The starting design is an antibody Fv that sits against the helices and neighbouring loops of its target, a BON domain-containing protein.

Target sequence: MMTHESGKDPRSASRSKDREDLAQCIEGYIERRASGRIRDLHVVCSEDKIILQGRSRTYHAKQLAQEAALDLTDGHSLLANQIVVC

Starting design: VH: EVQLVESGGGVVQPGGSLRLSCAASGFNFRHSIMHWVRQAPGKGLEWVSVITPASEEIYYADSVKGRFSISRDDSKNSLYLQMNSLRTEDTALYYCAKIWPFARYDPSGRLTLWNVWGQGTTVTVSS VL: QSVLTQPPSASGTPGQRVTISCSGSSSNIGRSSVNWYQQLPGTAPKLLIYSNNNRPSGVPDRFSGSKSGTSASLAISGLQSEDEADYYCAAYEGTFILVFGGGTKLTVL

Structure prediction before any mutation:
């Protein structure tokens, strides 16, 4: 008889806290790097990607936010920059 | 292979200068936050300085501020520490380190941790 | 002196459990994950615990960490003679400024 195993790693709660800490760190760095030019900045770190959300008046500020996130994730390739330029 | 190799240590008199170098390999140095950490003989670890990618942010310990200057050359994968106005209390083993406080994503999308130290280079300041 | 406070020494006999405390403030441990380093004589520090309570590959499960408020603790169960070393806690003050404890010399009697 085969038993179902949860898809959750036993360390899942600890890694969830690590992702929350990383997201907060990235948000703080983006605020400094972009001089506060990203409005409603929110960073989500999921198991396999990092999502940047917010609003910017310029593409330059959006690009600064992406570079800041890459710096703190050692160039992580699964970065989704959803900052809207308006 | 990830490596950090420090060099440039030596013996100098108080008031003298030295320039430490750290050669990095095996990782993306251009995107790395890099530290200098020192350890005086028989004493504990003391953080000295940090430099972020593109030299955007630089910080120093109060004990070295105004006397030490950290820099990087990404084209050479190299980190530097210029030490001026050296004092006897600057005598220590100086480590170059790639330290990150949280687990972070690697290029494959897995959470991982960078914590890499060199073997250090010795600076002795004595008259 | 050091920003984080550790006892300067600790001791135990083989098989005992030993804890090493680390006390900081709301500006460092209170807002930052805590790492622990082991330093054997004549070697560079080795990461022992990261993110408060996680072990890197190759670190025995008899080493454990915890954090509460502005304090952290390293516990070593089943103490062995090779655990004789210096132990340092570390945290960040802000994003980039790294702060260390003064170190604890662990003696295995």
């Amino acid at each position: 008889m085969m038993t179902h195993e949860s898809g959750k790693d036993p360390r899942s709660a600890s890694r969830s806290k690590d992702r929350e800490d990383l997201a907060q760190c990235i948000e703080g760095y983006i605020e400094r790097r972009a001089s506060g030019r990203i409005r409603d900045l929110h960073v989500v770190c999921s198991e396999d990607k990092i999502i940047l959300q917010g609003r910017s008046r310029t593409y330059h500020a959006k690009q600064l936010a992406q570079e800041a996130a890459l710096d703190l994730t050692d160039g992580h390739s699964l970065l989704a920059n959803q900052i809207v330029v308006c | 292979e990830v490596q950090l190799v420090e060099s440039g240590g030596g013996v100098v008199q108080p008031g003298g200068s030295l320039r430490l170098s750290c050669a990095a390999s095996g990782f993306n140095f251009r995107h790395s936050i890099m530290h200098w950490v020192r350890q005086a003989p028989g004493k504990g670890l003391e953080w000295v300085s940090v430099i972020t990618p593109a030299s955007e942010e630089i910080y120093y310990a109060d004990s070295v501020k105004g006397r030490f200057s950290i820099s990087r050359d990404d084209s050479k994968n190299s980190l530097y520490l210029q030490m001026n106005s050296l004092r006897t209390e600057d005598t220590a083993l100086y480590y170059c380190a790639k330290i990150w406080p949280f687990a972070r994503y690697d290029p494959s999308g897995r959470l991982t941790l960078w914590n890499v130290w060199g073997q250090g280079t010795t600076v002795t300041v004595s008259s | 002196q050091s920003v984080l406070t550790q006892p300067p020494s600790a001791s135990g006999t083989p098989g005992q459990r030993v804890t090493i405390s680390c006390s900081g403030s709301s500006s460092n441990i209170g807002r930052s994950s805590v790492n622990w380093y082991q330093q054997l004589p004549g070697t560079a520090p080795k990461l022992l615990i990261y993110s408060n309570n996680n072990r890197p590959s190759g670190v025995p499960d008899r080493f454990s960490g915890s954090k509460s408020g502005t304090s952290a603790s390293l516990a070593i169960s089943g103490l062995q003679s090779e655990d004789e070393a210096d132990y340092y806690c570390a945290a960040y003050e802000g994003t980039f400024i790294l702060v260390f404890g003064g170190g604890t010399k662990l003696t295995v009697l």

Numbering is sequential along each chain. Antibody residues always carry VH or VL, and all others belong to the target. Every structure and outcome here is computed by a structural model, so the effects are plausible but have not been measured.

On the target's helices, VH Trp100 rests against Leu72, VL Phe96 against Tyr29 and Leu72, and VH Phe102 against Asp21 and Cys25. Salt bridges join VH Glu56 to Arg33, VH Glu57 to Arg32, and VH Lys98 to Asp74. Hydrogen bonds link VH His31 to Asp71, VH Trp114 to Asp74, and VL Ser51 to Asp18. Each round makes one mutation in the current lead, the best design so far, and is judged against it.

Problem: What happens when VL F96E puts an acid in place of an aromatic ring in CDR-L3?

Solution: The modelled interaction gets weaker, and the mutation is dropped. The phenylalanine lies against Tyr29 and Leu72, a largely nonpolar patch that probably suits a charged group poorly. The variant cannot be placed on the target with confidence, so the glutamate's contacts are unknown.

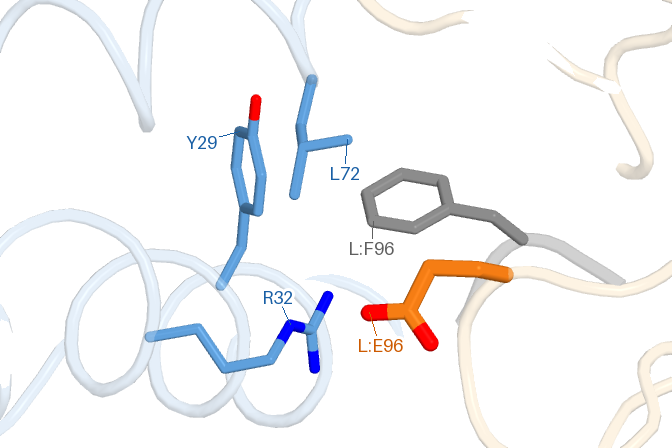
VL F96E is laid onto the earlier pose, with the old side chain gray, the new one orange, and target Tyr29, Arg32 and Leu72 blue. Throughout, dashed lines are the polar contacts of just the one model drawn; a bond that most other predictions lack is treated as absent in the text.

Problem: Does it matter if VH R104K exchanges one positive side chain for another in CDR-H3?

Solution: The modelled interaction stays about the same, so the starting design remains the current lead. Arginine only grazes Leu22 and Asp74, and lysine finds no lasting partner. Neither seems to make much use of its charge.

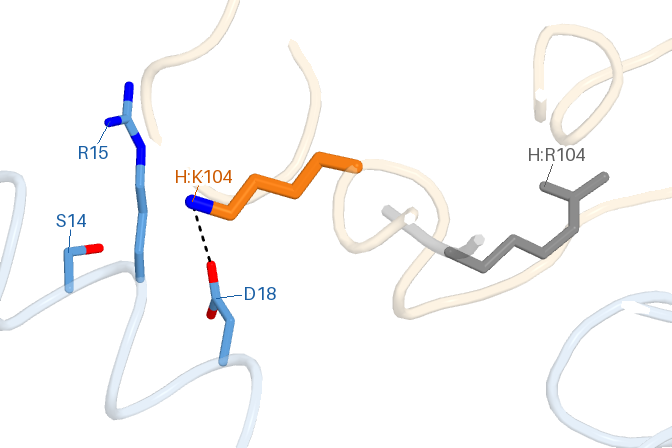
VH R104K is shown near target Ser14, Arg15 and Asp18, with the old binder laid onto the new pose.

Problem: How does the design respond to VL N54D, which adds a negative charge to CDR-L2?

Solution: Predicted strength hardly changes, and asparagine stays. It skims Ser14, whereas aspartate sits near the similarly charged Asp18, and VH Tyr105 loses its contact with Asp48. Both changes look unfavorable, so the contacts do not explain the even result.

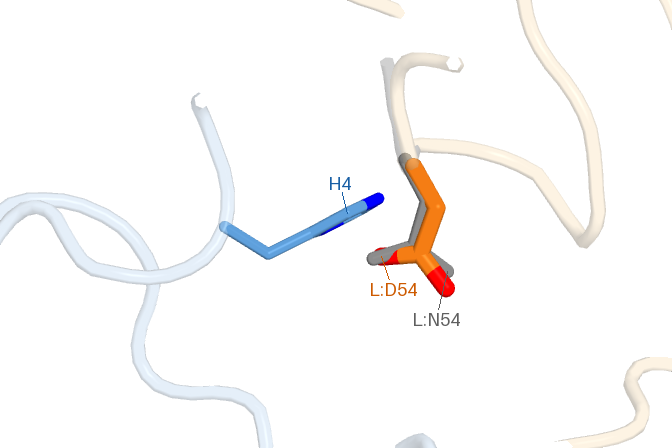
VL N54D is shown with target His4, with the old binder laid onto the new pose.

Problem: What comes of VH A103V, which enlarges a small nonpolar side chain in CDR-H3?

Solution: The modelled interaction is about as strong as before, and the mutation is left behind. Alanine makes only glancing contact with Asp18 and Leu22. The variant's pose is uncertain, so there is no telling whether valine reaches further.

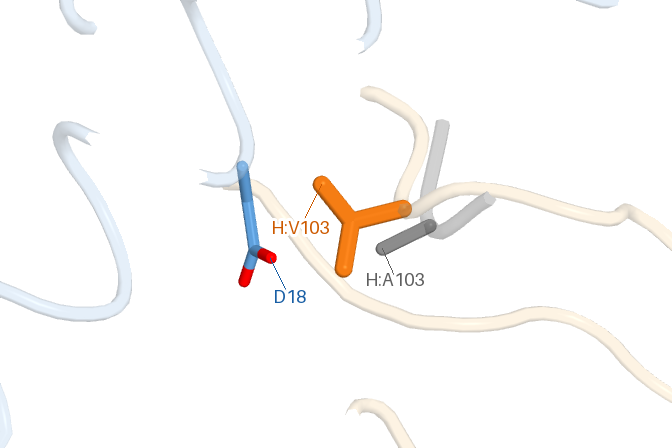
VH A103V is shown beside target Asp18.

Problem: What does VL N53S, a shorter polar side chain in CDR-L2, do?

Solution: It leaves the modelled interaction essentially unchanged and is not kept. Asparagine just brushes Ser14, and serine has no consistent contact, which suggests that neither contributes much.

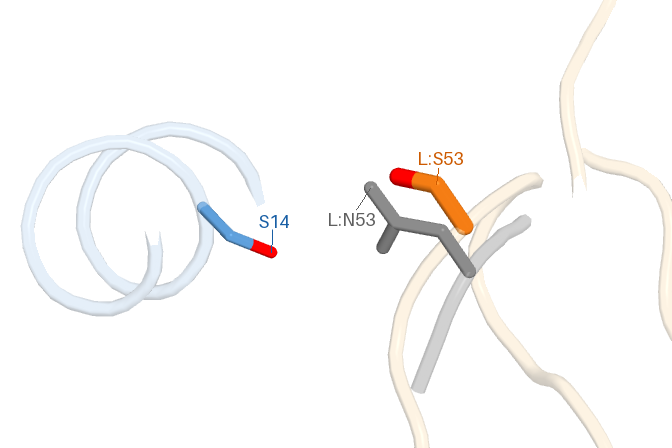
VL N53S is shown beside target Ser14.

Problem: What if VH R104L replaces the CDR-H3 arginine with a branched hydrophobic residue?

Solution: The modelled interaction gets much stronger, and this variant becomes the current lead. Where arginine hardly reaches Leu22 and Asp74, leucine settles against Thr73. The antibody shifts, bringing VH Val2 and VH Val116 onto Met2 and VH Leu111 onto Glu5, while VH Tyr105 gives up its hydrogen bond to the Ser46 backbone.

Leucine is probably easier to bury here than arginine or lysine, whose charges prefer water. Some of the gain may come from the contacts that the new pose allows elsewhere.

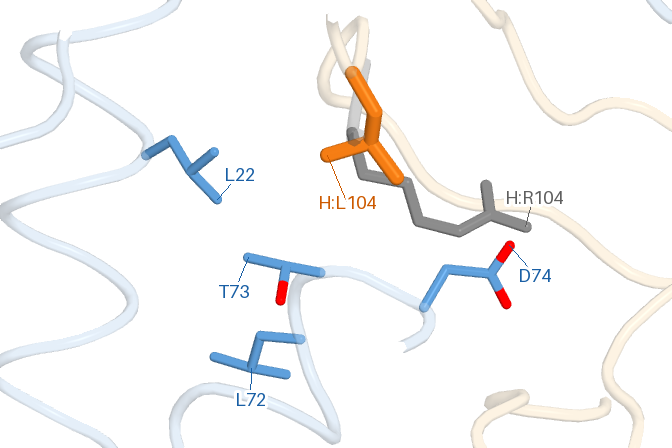
VH R104L is shown among target Leu22, Leu72, Thr73 and Asp74.

Problem: In CDR-H2, what follows when VH P53G trades rigid proline for flexible glycine?

Solution: A stronger modelled interaction follows, and the mutation is carried forward. Proline presses against Asp71, which glycine scarcely meets, but neighbouring VH Thr52 gains a hydrogen bond to Tyr29. Removing the ring may let the loop adjust so that the threonine reaches its partner.

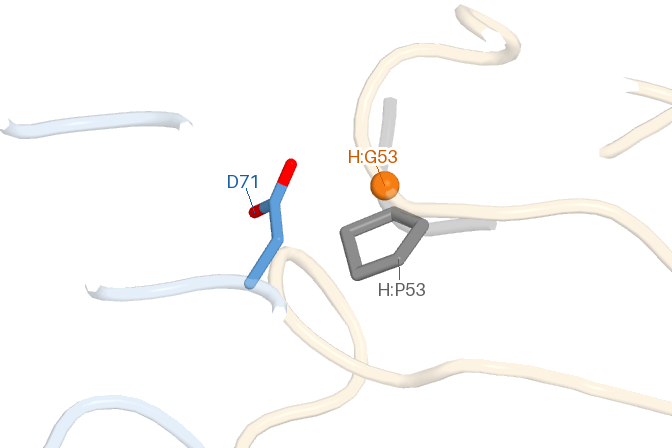
VH P53G is shown beside target Asp71.

Problem: How does a polar ring fare in CDR-H3, as VH L104H?

Solution: The modelled interaction weakens, so leucine stays. Its close fit against Thr73 gives way to faint histidine contacts with Leu22, Thr73 and Asp74. The pose moves, and hydrogen bonds from VH Trp100 to the Leu72 backbone and from the VH Tyr105 backbone to His76 are lost, although VH Tyr105 regains its bond to Ser46. Together with arginine and lysine, histidine suggests that this position prefers a nonpolar side chain.

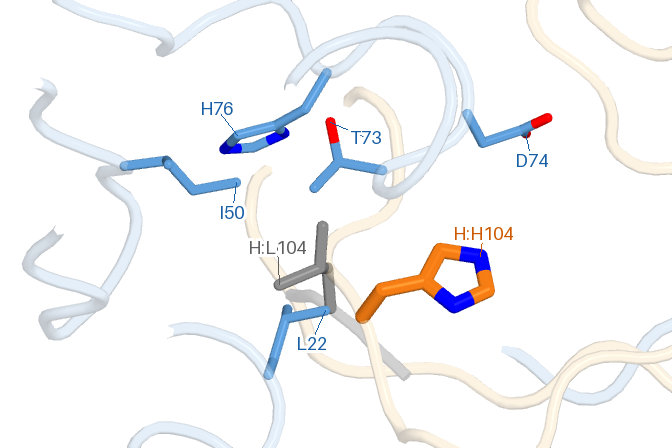
VH L104H is shown among target Leu22, Ile50, Thr73, Asp74 and His76.

Problem: What is the effect of VH E56F, which turns an acid in CDR-H2 into an aromatic residue?

Solution: The modelled interaction gets stronger, and the mutation joins the current lead. Glutamate lies against Arg33 and forms a salt bridge with it, whereas phenylalanine spreads across Tyr29, Arg32 and Arg33. Arginine offers a hydrocarbon stem and a flat charged group, both good partners for a ring. That broader contact apparently outweighs losing the salt bridge and the contact between VH Pro107 and Leu78.

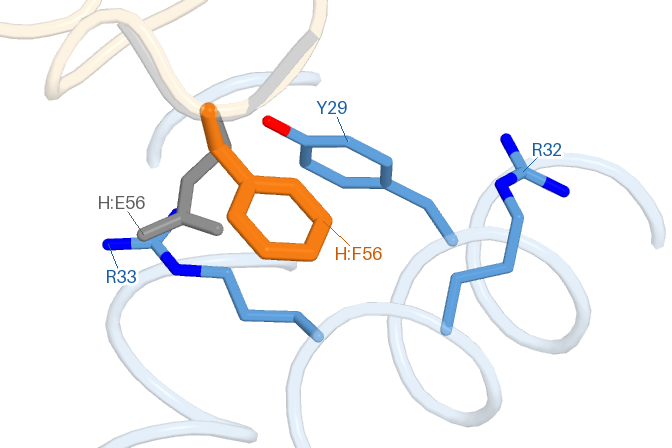
VH E56F is shown with target Tyr29, Arg32 and Arg33.

Problem: Does VL P56H, from proline to histidine in CDR-L2, make a difference?

Solution: The modelled interaction holds level, and proline is retained. Histidine lies against Thr3 and Glu5, where proline only skims Glu5. Elsewhere VH Asp106 meets His76 and VH Pro107 meets Leu78, but VH Ile33 leaves Leu72. The gains and the loss may cancel.

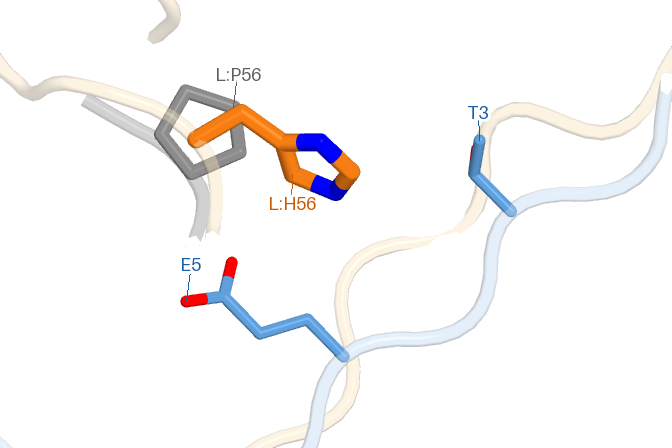
VL P56H is shown with target Thr3 and Glu5.

Problem: What happens when VL N54R brings a long, positive side chain into CDR-L2?

Solution: There is little change in predicted strength, and the current lead stands. Asparagine, in this pose, just reaches Arg11. Arginine makes a hydrogen bond to Ser14 and a salt bridge to Asp18, but also lies against the positive Arg15. Repulsion could offset the new bonds, or, since aspartate also changes little, this position may simply carry little weight.

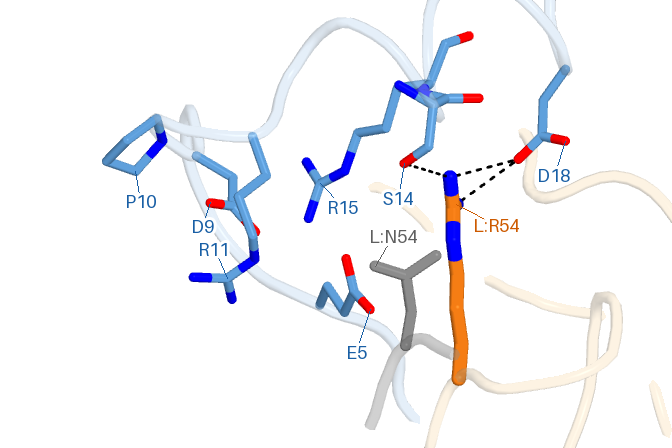
VL N54R is shown with target residues including Arg11, Ser14, Arg15 and Asp18.

Problem: How does VL F96V, smaller but still hydrophobic, compare in CDR-L3?

Solution: It makes the modelled interaction weaker and is discarded. Valine keeps no regular contact with the target, so the ring's hold on Tyr29 and Leu72 is gone. The antibody repositions, gaining contacts such as VH Ile33 with Asp71 and VH Thr52 with Tyr29, while VH His31 leaves Gly75. With both glutamate and valine falling short, the patch appears to need reach as well as nonpolar character.

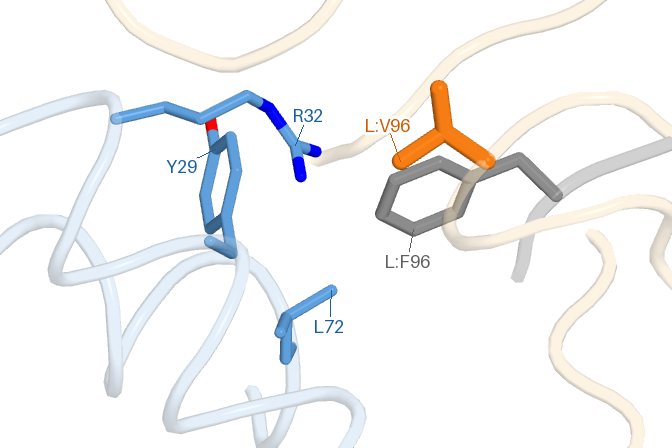
VL F96V is shown with target Tyr29, Arg32 and Leu72.

Problem: What results from VL R55K, which keeps a positive charge in CDR-L2 but alters its shape?

Solution: The modelled interaction is much the same, and arginine stays. It has only a marginal contact with Glu5, and lysine has none that persists. VH Leu111 picks up a contact with Arg15, to no evident benefit.

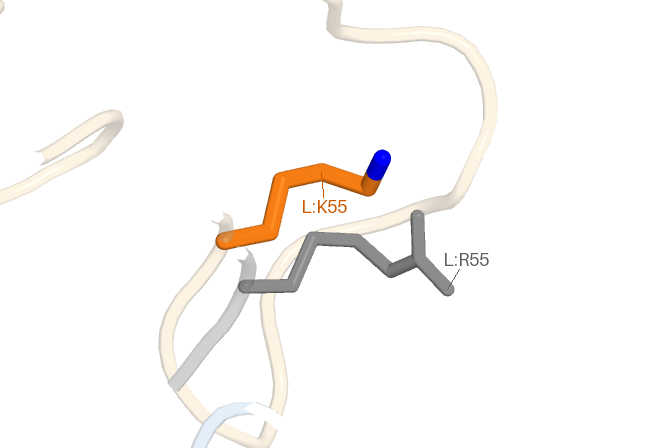
VL R55K is shown with no target residue close enough to draw.

Problem: What if VL S57G removes a small polar side chain from CDR-L2?

Solution: Predicted strength stays about level, and the mutation is not adopted. The serine's backbone forms a hydrogen bond to Glu5, while glycine makes no stable contact. This bond near the start of the target chain therefore seems to count for little.

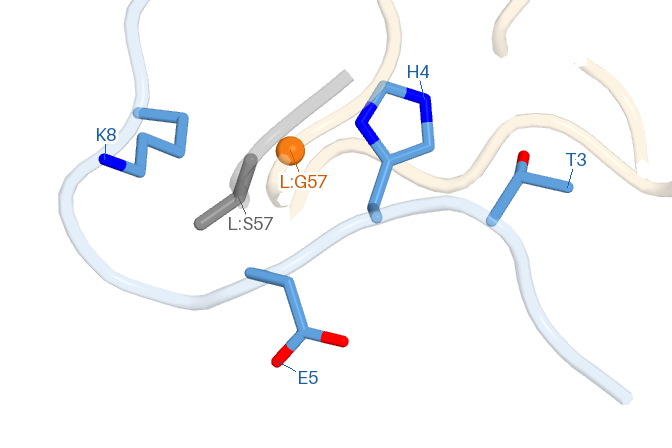
VL S57G is shown with target Thr3, His4, Glu5 and Lys8.

Problem: How does the design take VL S51K, which swaps a CDR-L2 hydroxyl for a long, positive side chain?

Solution: The modelled interaction gets weaker, so serine is kept. Its hydrogen bond to Asp18 becomes a salt bridge and close contact from lysine, but VH Phe102 comes away from Asp18 and VH Ile33 from Leu72. The longer side chain may disturb packing that is worth more than the charge pair.

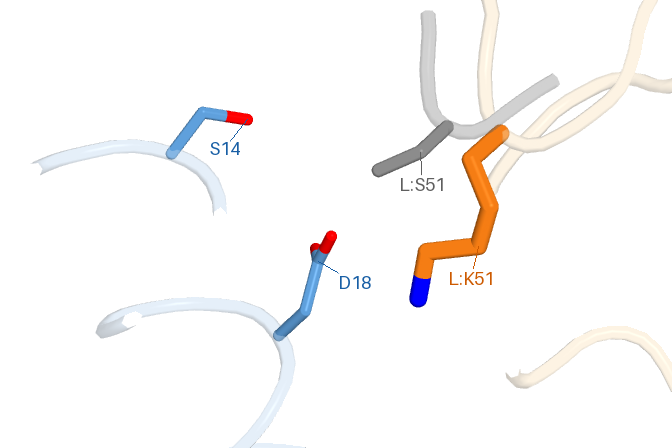
VL S51K is shown with target Ser14 and Asp18.

Problem: What does lysine do in place of a CDR-H3 aromatic, as VH Y105K?

Solution: The modelled interaction ends up about where it was, and tyrosine remains. Tyrosine rests on Glu47, with its backbone hydrogen-bonded to His76. Lysine engages Glu47 through packing, a salt bridge and a hydrogen bond between backbones. As the pose shifts, VH Ser32 bonds to Asp74 and VH Leu104 meets Leu22 and Ile50, but VH Phe102 loses Cys25. This looks like an exchange between comparable arrangements.

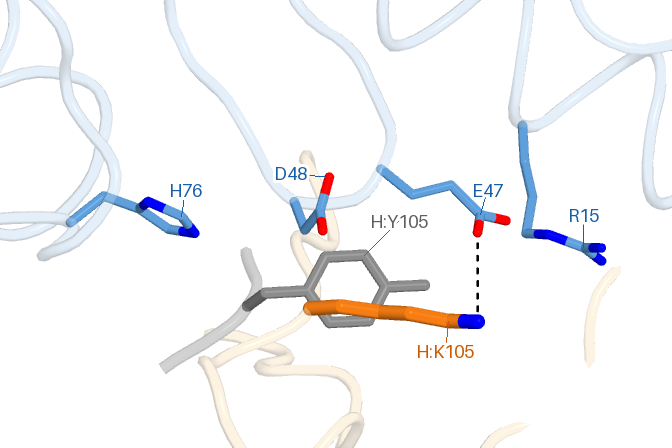
VH Y105K is shown with target Arg15, Glu47, Asp48 and His76.

Problem: What is the outcome of VH W100V, from a large aromatic to a compact hydrophobic residue in CDR-H3?

Solution: The modelled interaction becomes weaker, and tryptophan is retained. It lies against Leu22 and Leu72 and donates a hydrogen bond to the Leu72 backbone. Valine, whose side chain cannot make that bond, sits against the charged Asp74 instead. The pose changes, parting VH Ile33 from Leu72 and VH Glu57 from Arg32, and new contacts such as VH His31 with Glu67 evidently do not compensate.

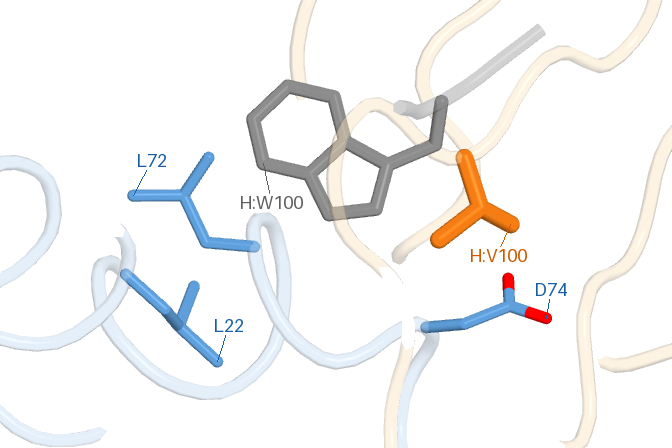
VH W100V is shown with target Leu22, Leu72 and Asp74.

The best design in the series combines VH R104L, VH P53G and VH E56F. Its modelled interaction is much stronger than that of the starting design, and its interface is predicted with confidence.

Final design: VH: EVQLVESGGGVVQPGGSLRLSCAASGFNFRHSIMHWVRQAPGKGLEWVSVITGASFEIYYADSVKGRFSISRDDSKNSLYLQMNSLRTEDTALYYCAKIWPFALYDPSGRLTLWNVWGQGTTVTVSS VL: QSVLTQPPSASGTPGQRVTISCSGSSSNIGRSSVNWYQQLPGTAPKLLIYSNNNRPSGVPDRFSGSKSGTSASLAISGLQSEDEADYYCAAYEGTFILVFGGGTKLTVL

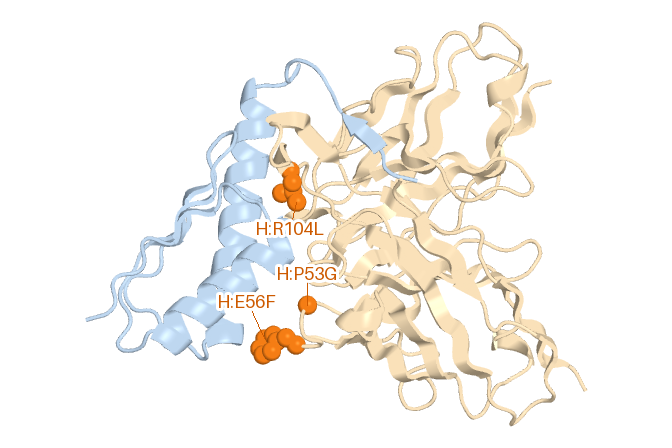
The whole final complex is shown with the target pale blue, the binder pale orange, and the side chains that differ from the start as orange spheres.

Against this target, the predictions favor large aromatic side chains on the helices: VH Trp100 on Leu22 and Leu72, VL Phe96 on Tyr29 and Leu72, and VH Phe56 across Tyr29, Arg32 and Arg33. They prefer nonpolar VH Leu104 beside Thr73, flexible VH Gly53 next to the hydrogen-bonding VH Thr52, and small, polar VL Ser51 at Asp18.

The modelled interface also includes VH Phe102 against Leu22 and Cys25, VH Lys98 and VH Trp114 at Asp74, VH His31 at Asp71, VH Arg30 at Glu67 and VH Glu57 at Arg32, though no round tests these positions. The mutations tried from VL Asn53 through VL Ser57 make little difference, as does VH Y105K.

The predictions argue against shrinking VH Trp100 or VL Phe96, replacing VH Leu104 with a polar or charged residue, and adding charges merely to form salt bridges. None of the new bridges to Asp18 or Glu47 strengthens the modelled interaction, whereas trading the bridge at Arg33 for broad aromatic contact does.